# Refining a minibinder against a Phenylobacterium NTF2 family protein

A tryptophan on a helix is the landmark of this site on a nuclear transport factor 2 family protein from Phenylobacterium. Nearby lie a glutamine-bearing loop and strands that present both hydrophobic and charged side chains.

Target: MRRFILGAALALGCAMPAVAADAEDAAIVAQIERFFGAMRAQDTATLKAILVDDAALTAQRVRPEGVQLRRYVGREWADSVGGQPGLDERVWDPLVMRRGPMAVVWAPYEFRLNGKTTHCGIDVFDMVKIEGAWRIAHLMWTQEPDGCAELKAPPKKR

Starting binder, 71 residues: EDFTKEIERLDRYLQSDMPDEAKSQRANLVIAILDSEKDLDRVEEVVKKNGLPDAQEILKYIEERREKVRQ

This is the structural model for those sequences.
């Protein structure tokens, strides 16, 4: 019984770094999707497992009097979110910038309560790879109740 | 659109044993989906009735939403 992996890896010479980068980027995005899946499922344990122990979260709102920040302790935020049914956050077109065990992900998002949109915004994830797993060290986001149409619009080509 | 059930669910949720942070988050999410002054007035009464520690911040957000709906 011979199972040779047809690892004709030599045929991938010039493309190999791009393929490896895509695999790590895919793993990062998969952890972000797992995080949102845990929110939808009220799975507090998974939320806490993806956050690092001392993760902080920061909401940003632009108000007439200026930019306002609201900060959360990550595990307390996870308890609050895990106790709430009907939460649904989804991102599209995530942009991953990675260097070794560090990555930053920029992604537009839409948030829904029981299927109804509450707001959109930008999520920025500071990711760290620890013991083979990508985890969230910090999550910053904008809260833009009126921003959904613009954020969902196709990018301008020129 | 008819948001009566969502406002009633919020009222029950604010009376539950959930942590104050969860209650505040839920209130803000419900306020974000409302599209009339009538429904915003109803949620304002629910928030005032339940005595959340951050009620003043939530009431300020309701007023911001009310101004948007008026336009």
């Amino acid at each position: 019984m011979r199972r040779f992996i047809l690892g004709a890896a030599l045929a991938l010479g010039c493309a190999m770094p791009a393929v490896a980068a895509d695999a790590e980027d895919a793993a990062i995005v998969a952890q972000i999707e797992r995080f949102f899946g845990a929110m939808r499922a009220q799975d507090t344990a998974t939320l806490k497992a993806i956050l690092v122990d001392d993760a902080a979260l920061t909401a940003q709102r632009v108000r007439p009097e200026g930019v306002q920040l609201r900060r959360y302790v990550g595990r307390e935020w996870a308890d609050s979110v895990g106790g709430q049914p009907g939460l649904d956050e989804r991102v599209w077109d995530p942009l991953v910038m990675r260097r070794g065990p560090m990555a930053v992900v920029w992604a537009p998002y839409e948030f829904r309560l029981n299927g109804k949109t509450t707001h959109c915004g930008i999520d920025v994830f500071d990711m760290v790879k620890i013991e083979g797993a990508w985890r969230i060290a910090h999550l910053m986001w904008t809260q833009e109740p009126d921003g959904c149409a613009e954020l969902k619009a196709p990018p301008k080509k020129r | 659109e008819d948001f009566t059930k969502e406002i009633e669910r919020l009222d029950r949720y604010l009376q539950s044993d959930m942590p104050d942070e969860a209650k505040s988050q839920r209130a803000n999410l419900v306020i974000a989906i409302l599209d009339s002054e009538k429904d915003l007035d109803r949620v304002e009464e629910v928030v005032k009735k339940n005595g959340l520690p951050d009620a003043q911040e939530i009431l300020k957000y309701i007023e911001e939403r009310r101004e948007k709906v008026r336009q």

All structures and effects described here are predictions from a structural model, and none was verified by experiment. Each round mutated the incumbent, the best design so far, and mutations were carried forward only if the variant replaced it.

## The middle of binder helix 2

Round 1 combined Q25Y+A32E+I33H. Binder Q25 had grazed target Y72, W77 and Q84, while A32 rested on target T118 and I33 on K116 and T118. When the variant was modeled, the complex was severely destabilized. No reliable binding pose emerged. Extra bulk at 25 or polar groups against T118 could have been responsible.

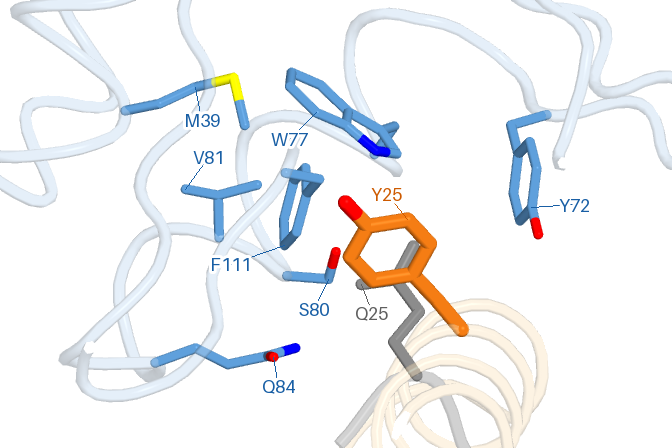
Binder Q25Y near target Y72, W77 and Q84, with the old side chain gray, the new one orange and target residues blue. Throughout, dashed lines are the polar contacts of just the one model drawn; some don't hold up in repeat predictions, and the text doesn't count them.

Round 2 tried R9I+Q25N+E64M. Binder R9 had brushed target N114, Q25 had its light contacts, and E64 formed salt bridges with target R61 and R63. The variant's predicted hold on the target was about unchanged, so the incumbent stayed. I9 and N25 made only glancing contacts, M64 lay against target R63 and P64, and binder N28 gained a hydrogen bond to R63. New contacts may have offset the lost charge pairs.

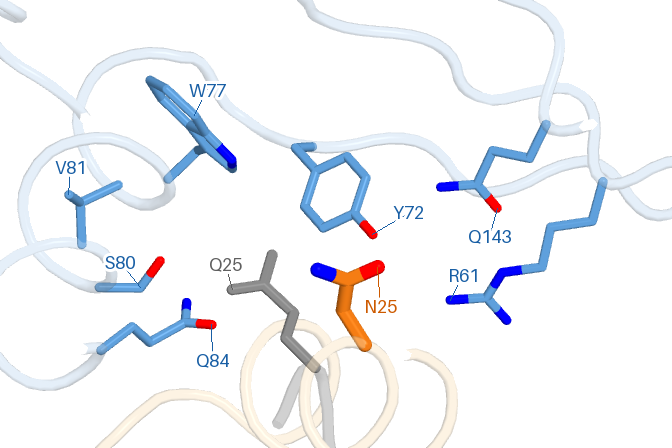
Binder Q25N among target R61, Y72, Q84 and Q143.

Round 3 introduced F3M+L29I. Binder F3 had leaned on target K116, and L29 on target F111 and T118. The predicted effect was weaker binding. M3 found no lasting partner, whereas I29 kept both neighbors and added target L113. Either the lost ring or isoleucine's different shape could have been the cost.

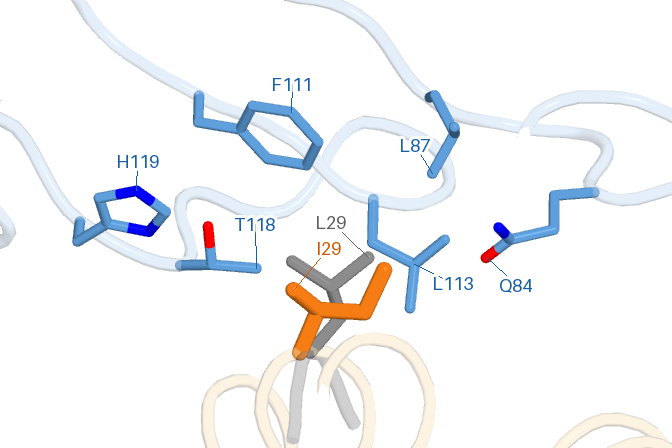
Binder L29I beside target F111, L113 and T118.

Round 4 made L29V alone, shortening the side chain that met target F111 and T118. The variant showed greatly reduced binding in the model, which could no longer place the binder with confidence. Valine has less reach than leucine and, like isoleucine, branches next to the backbone, which helices tolerate less well. This patch probably needed a longer hydrophobic side chain without that early branch.

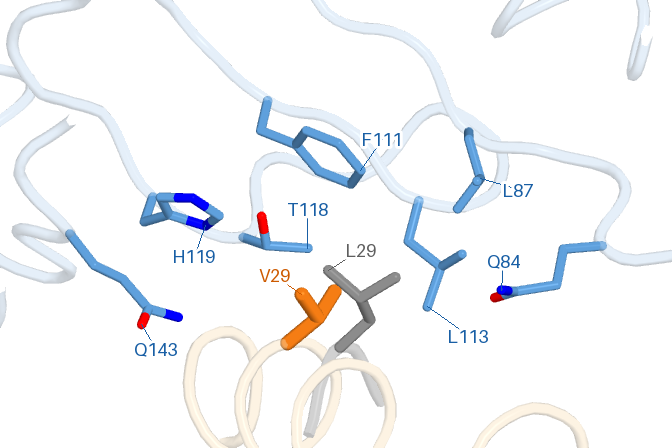
Binder L29V with target L87, F111 and T118.

Round 5 tested V30H, at a binder valine that only skimmed target L113. The mutation was predicted to weaken binding. H30 made fuller contact with L113, but the salt bridge from binder E57 to target R70 disappeared. A polar ring may have been a poor partner for leucine, or may have nudged the binder out of position.

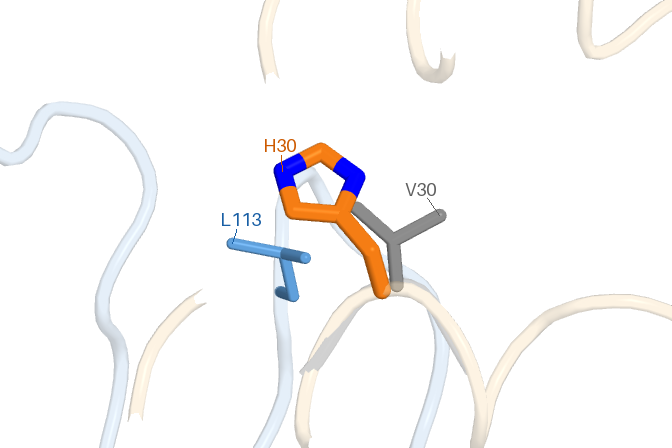
Binder V30H next to target L113.

## Target R70 and the W77 helix

Round 6 made E57Q, removing the binder charge that paired with target R70. When this was modeled, the complex was essentially unaffected, and E57 was retained. Q57 hydrogen-bonded to target Q68 and R70, suggesting that a neutral polar partner could stand in for the acid.

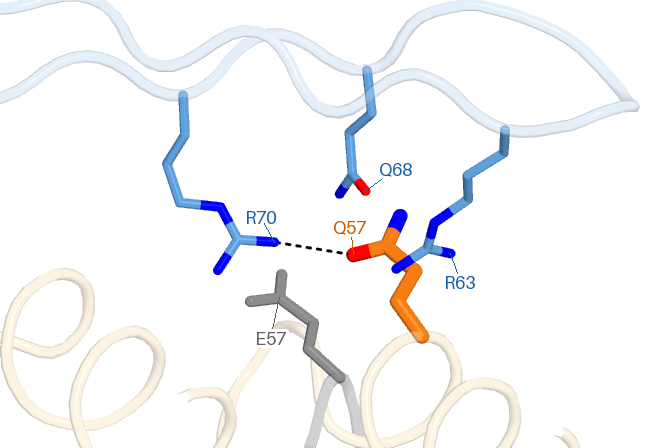
Binder E57Q with target Q68 and R70.

Round 7 introduced A22F where the binder's alanine had scarcely reached target S80. The variant's computed hold on the target was stronger, and it became the incumbent. F22 settled against target Y72, E76, W77 and S80. The ring probably filled an empty space beside the two target aromatics. That apparently outweighed losing the salt bridge from binder E64 to target R63 and bringing binder E21 near the like-charged target E76.

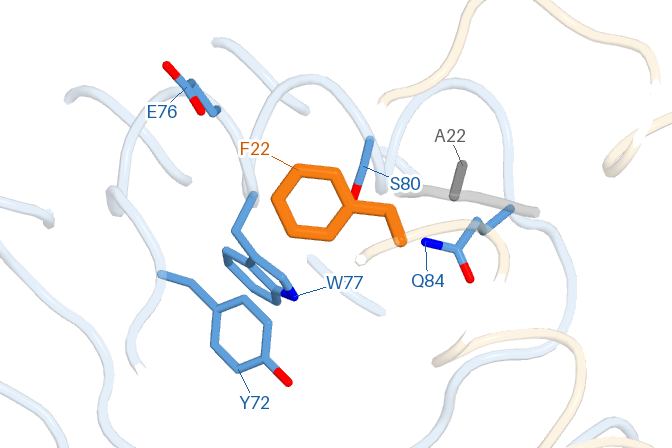
Binder A22F among target Y72, E76, W77 and S80.

Round 8 paired F22A+A32S, changing the binder ring beside target W77 and the alanine on target T118. The expected effect was a weaker interaction. A22 again only grazed S80, while S32 stayed on T118. The E64 salt bridge to target R63 returned, but the previous round suggested that the ring was worth more. The serine's own effect remained unclear.

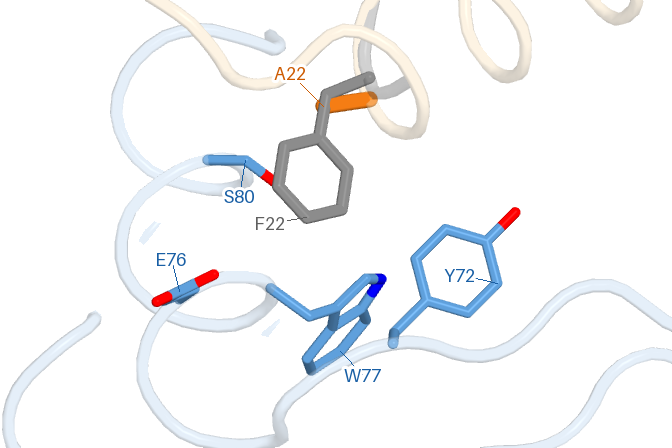
Binder F22A facing target Y72, E76, W77 and S80.

## The Q84 loop and its surroundings

Round 9 combined Y13H+A32I. Binder Y13 had lain against target Q84 and hydrogen-bonded to it, and A32 sat on target T118. The variant showed sharply reduced predicted binding. H13 kept the packing without the hydrogen bond, and I32 still met T118, but binder I33 lost touch with target L113. A bulkier residue at 32 may have pushed the helix away, although the histidine could also have contributed.

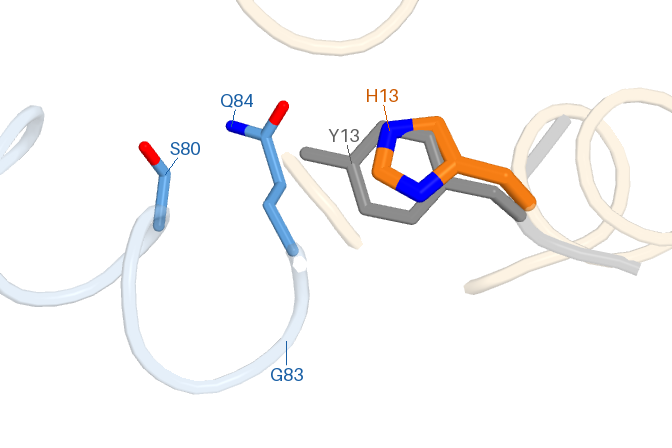
Binder Y13H near target S80, G83 and Q84.

Round 10 tried R26Y+N28E. Binder R26 had rested on target Q84 and hydrogen-bonded to the backbone of P85, while N28 had no consistent partner. The pair was predicted to strengthen binding and was carried forward. Y26 kept the Q84 contact, and E28 formed salt bridges with target R61 and R70. Binder Y13 also gained contact with target G83 and a hydrogen bond to the S80 backbone. An acid facing arginines was a plausible source of the gain, but neither mutation was tested alone.

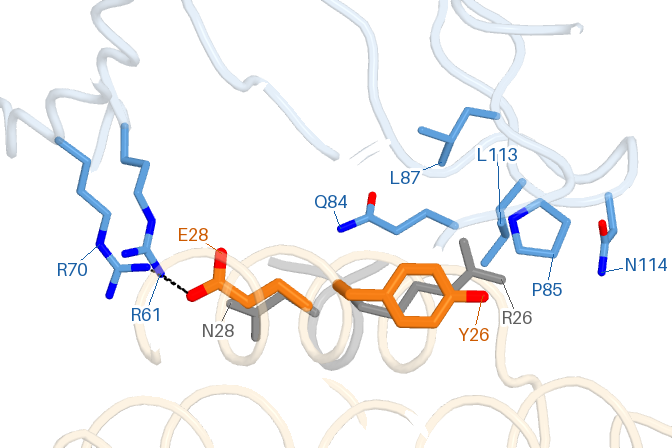
Binder R26Y+N28E with target R61, R70, Q84 and P85.

Round 11 made E1Y+Q25H. Binder E1 had formed a salt bridge with target K116, and Q25 lightly touched target Y72, W77, S80 and Q84. When both mutations were modeled, the complex was destabilized. Y1 lay on K116 without the charge pair, H25 made only faint contacts, and binder Y13 lost its contacts with target S80 and G83. As in round 1, a ring at 25 may have disturbed its neighbors, though it was never tested by itself.

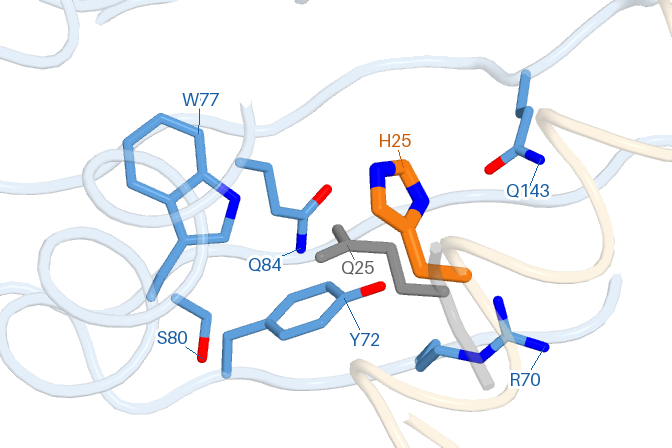
Binder Q25H near target R70, Y72 and Q143.

Round 12 tested E6D+Y13H. Binder E6 had packed against and hydrogen-bonded to target N114, while Y13 covered target G83 and Q84 and bonded to Q84 and the S80 backbone. The variant's modeled grip was weaker. D6 kept its hydrogen bond and H13 made one to the G83 backbone, but both lost their packing. The smaller side chains probably covered too little of the target.

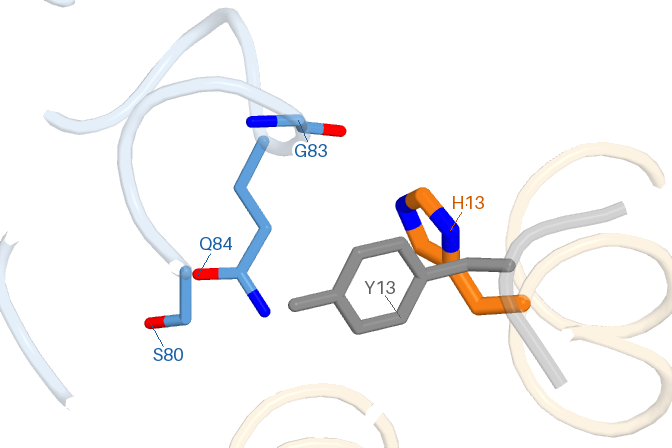
Binder Y13H alongside target S80, G83 and Q84.

Round 13 combined Y13W+E21L+S24Q. Binder Y13 sat over target G83 and Q84, E21 lay on target Y72 near E76, and S24 brushed target R70. The computed effect was much weaker binding. Yet W13 still covered G83 and Q84 and bonded to the G83 backbone, L21 met R70 and Y72, and Q24 hydrogen-bonded to R70. These contacts did not explain the drop.

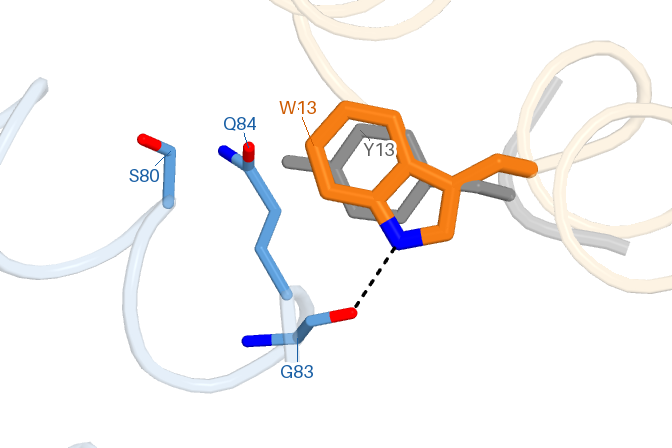
Binder Y13W with target S80, G83 and Q84.

Round 14 introduced F3Y+R9N+Y13F. In the incumbent, binder F3 leaned on target K116, R9 on target P85, and Y13 on G83 and Q84, with hydrogen bonds to S80 and Q84. The variant showed improved computed binding and took over as incumbent. Y3 only grazed K116, N9 stayed on P85, and F13 kept the packing without the hydrogen bonds. Binder Y26 gained target L87 and a bond to the P85 backbone, M18 reached target D79, and E1 lost its salt bridge. A six-membered ring at 13 seemed to matter more than the hydroxyl, but credit could not be divided among the mutations.

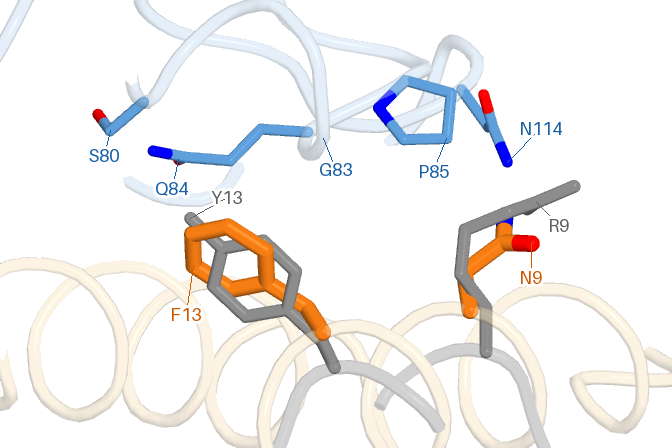
Binder Y13F+R9N with target G83, Q84, P85 and N114.

## Along the face of binder helix 2

Round 15 paired F22L+E28N. Binder F22 had nestled against target Y72, E76, W77 and S80, and E28 paired with target R61. The mutations were predicted to weaken binding. L22 touched the same residues, but N28 had no stable partner, and binder Y26 lost its contacts with target P85 and L87. The missing salt bridge, a poorer fit of leucine against the aromatics, or both could have accounted for this.

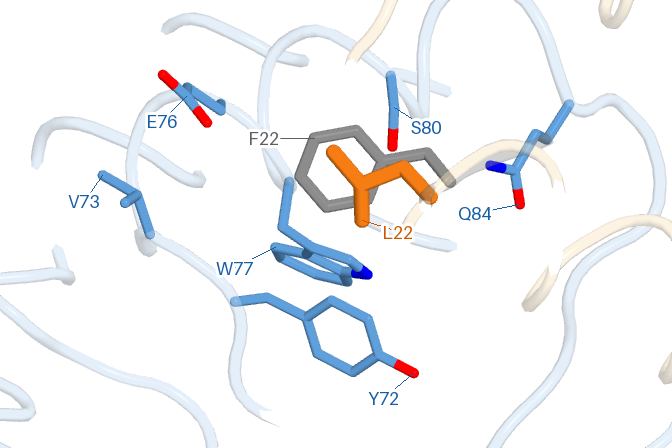
Binder F22L among target Y72, E76, W77 and S80.

Round 16 tried L29F+K68S. Binder L29 had rested on target F111 and T118, and K68 formed a salt bridge with target D146. When the pair was modeled, the complex was about as stable as before, and the incumbent remained. F29 met target L87, F111 and H119, S68 had no lasting contact, and binder E1 regained its salt bridge to target K116. Position 29 apparently had room for a larger hydrophobic residue, though a gain and a loss may have canceled.

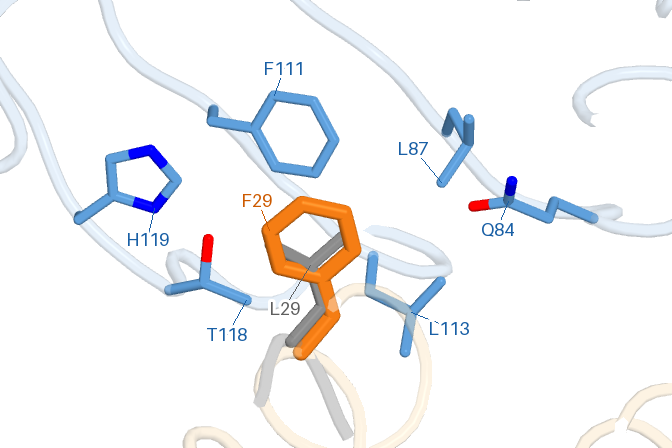
Binder L29F beside target L87, F111, T118 and H119.

Round 17 made M18K+I33F. Binder M18 had lain against target D79 and S80, and I33 against target L113, K116 and T118. The variant's expected hold on the target was weaker. K18 kept only S80 and formed no salt bridge with D79, while F33 reached the same residues as isoleucine. Lost methionine packing or an awkwardly large ring may have been the cause.

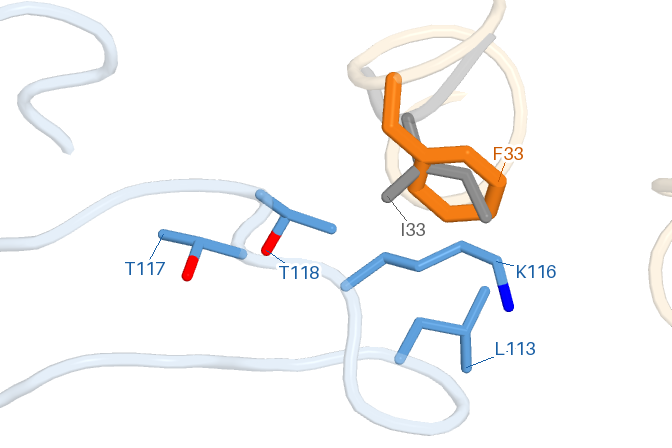
Binder I33F against target L113, K116 and T118.

## What the target wants from a binder

The best design came from round 14. It carried F3Y+R9N+Y13F+A22F+R26Y+N28E and was predicted to bind far better than the starting binder, with a confidently modeled interface.

Final binder: EDYTKEIENLDRFLQSDMPDEFKSQYAELVIAILDSEKDLDRVEEVVKKNGLPDAQEILKYIEERREKVRQ

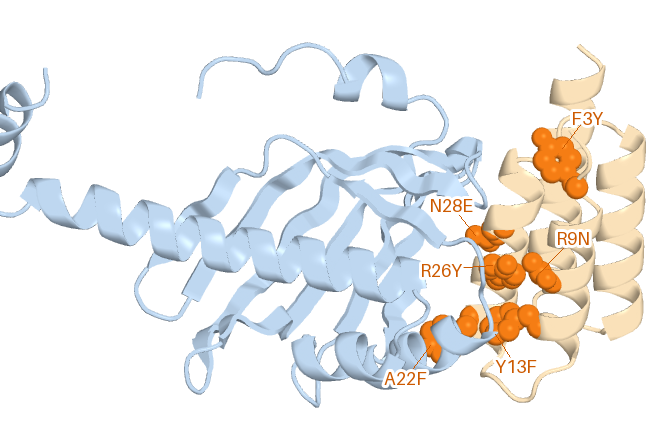
The final complex, with the target pale blue, the binder pale orange and side chains that differ from the start shown as orange spheres.

The predictions favored hydrophobic anchors on binder helix 2. The clearest were phenylalanine at 22, against target Y72 and W77, and leucine at 29, against target F111 and T118, where phenylalanine also appeared tolerable. Beside them, V30, A32 and I33 covered the target strand around L113 and T118.

With less certainty, because the mutations came in groups, the predictions favored phenylalanine at binder 13 and tyrosine at 26 around target Q84, and glutamate at 28 facing target R61. Binder helix 4 seemed more forgiving, since variants that removed charge at 57, 64 or 68 changed little.

The predictions argued most directly against valine at binder 29, histidine at 30 and alanine at 22. Rings at 25 or 33, histidine or tryptophan at 13, and replacements for A32 appeared only in poorer variants, always alongside other mutations. Added contacts alone did not reliably improve predicted binding.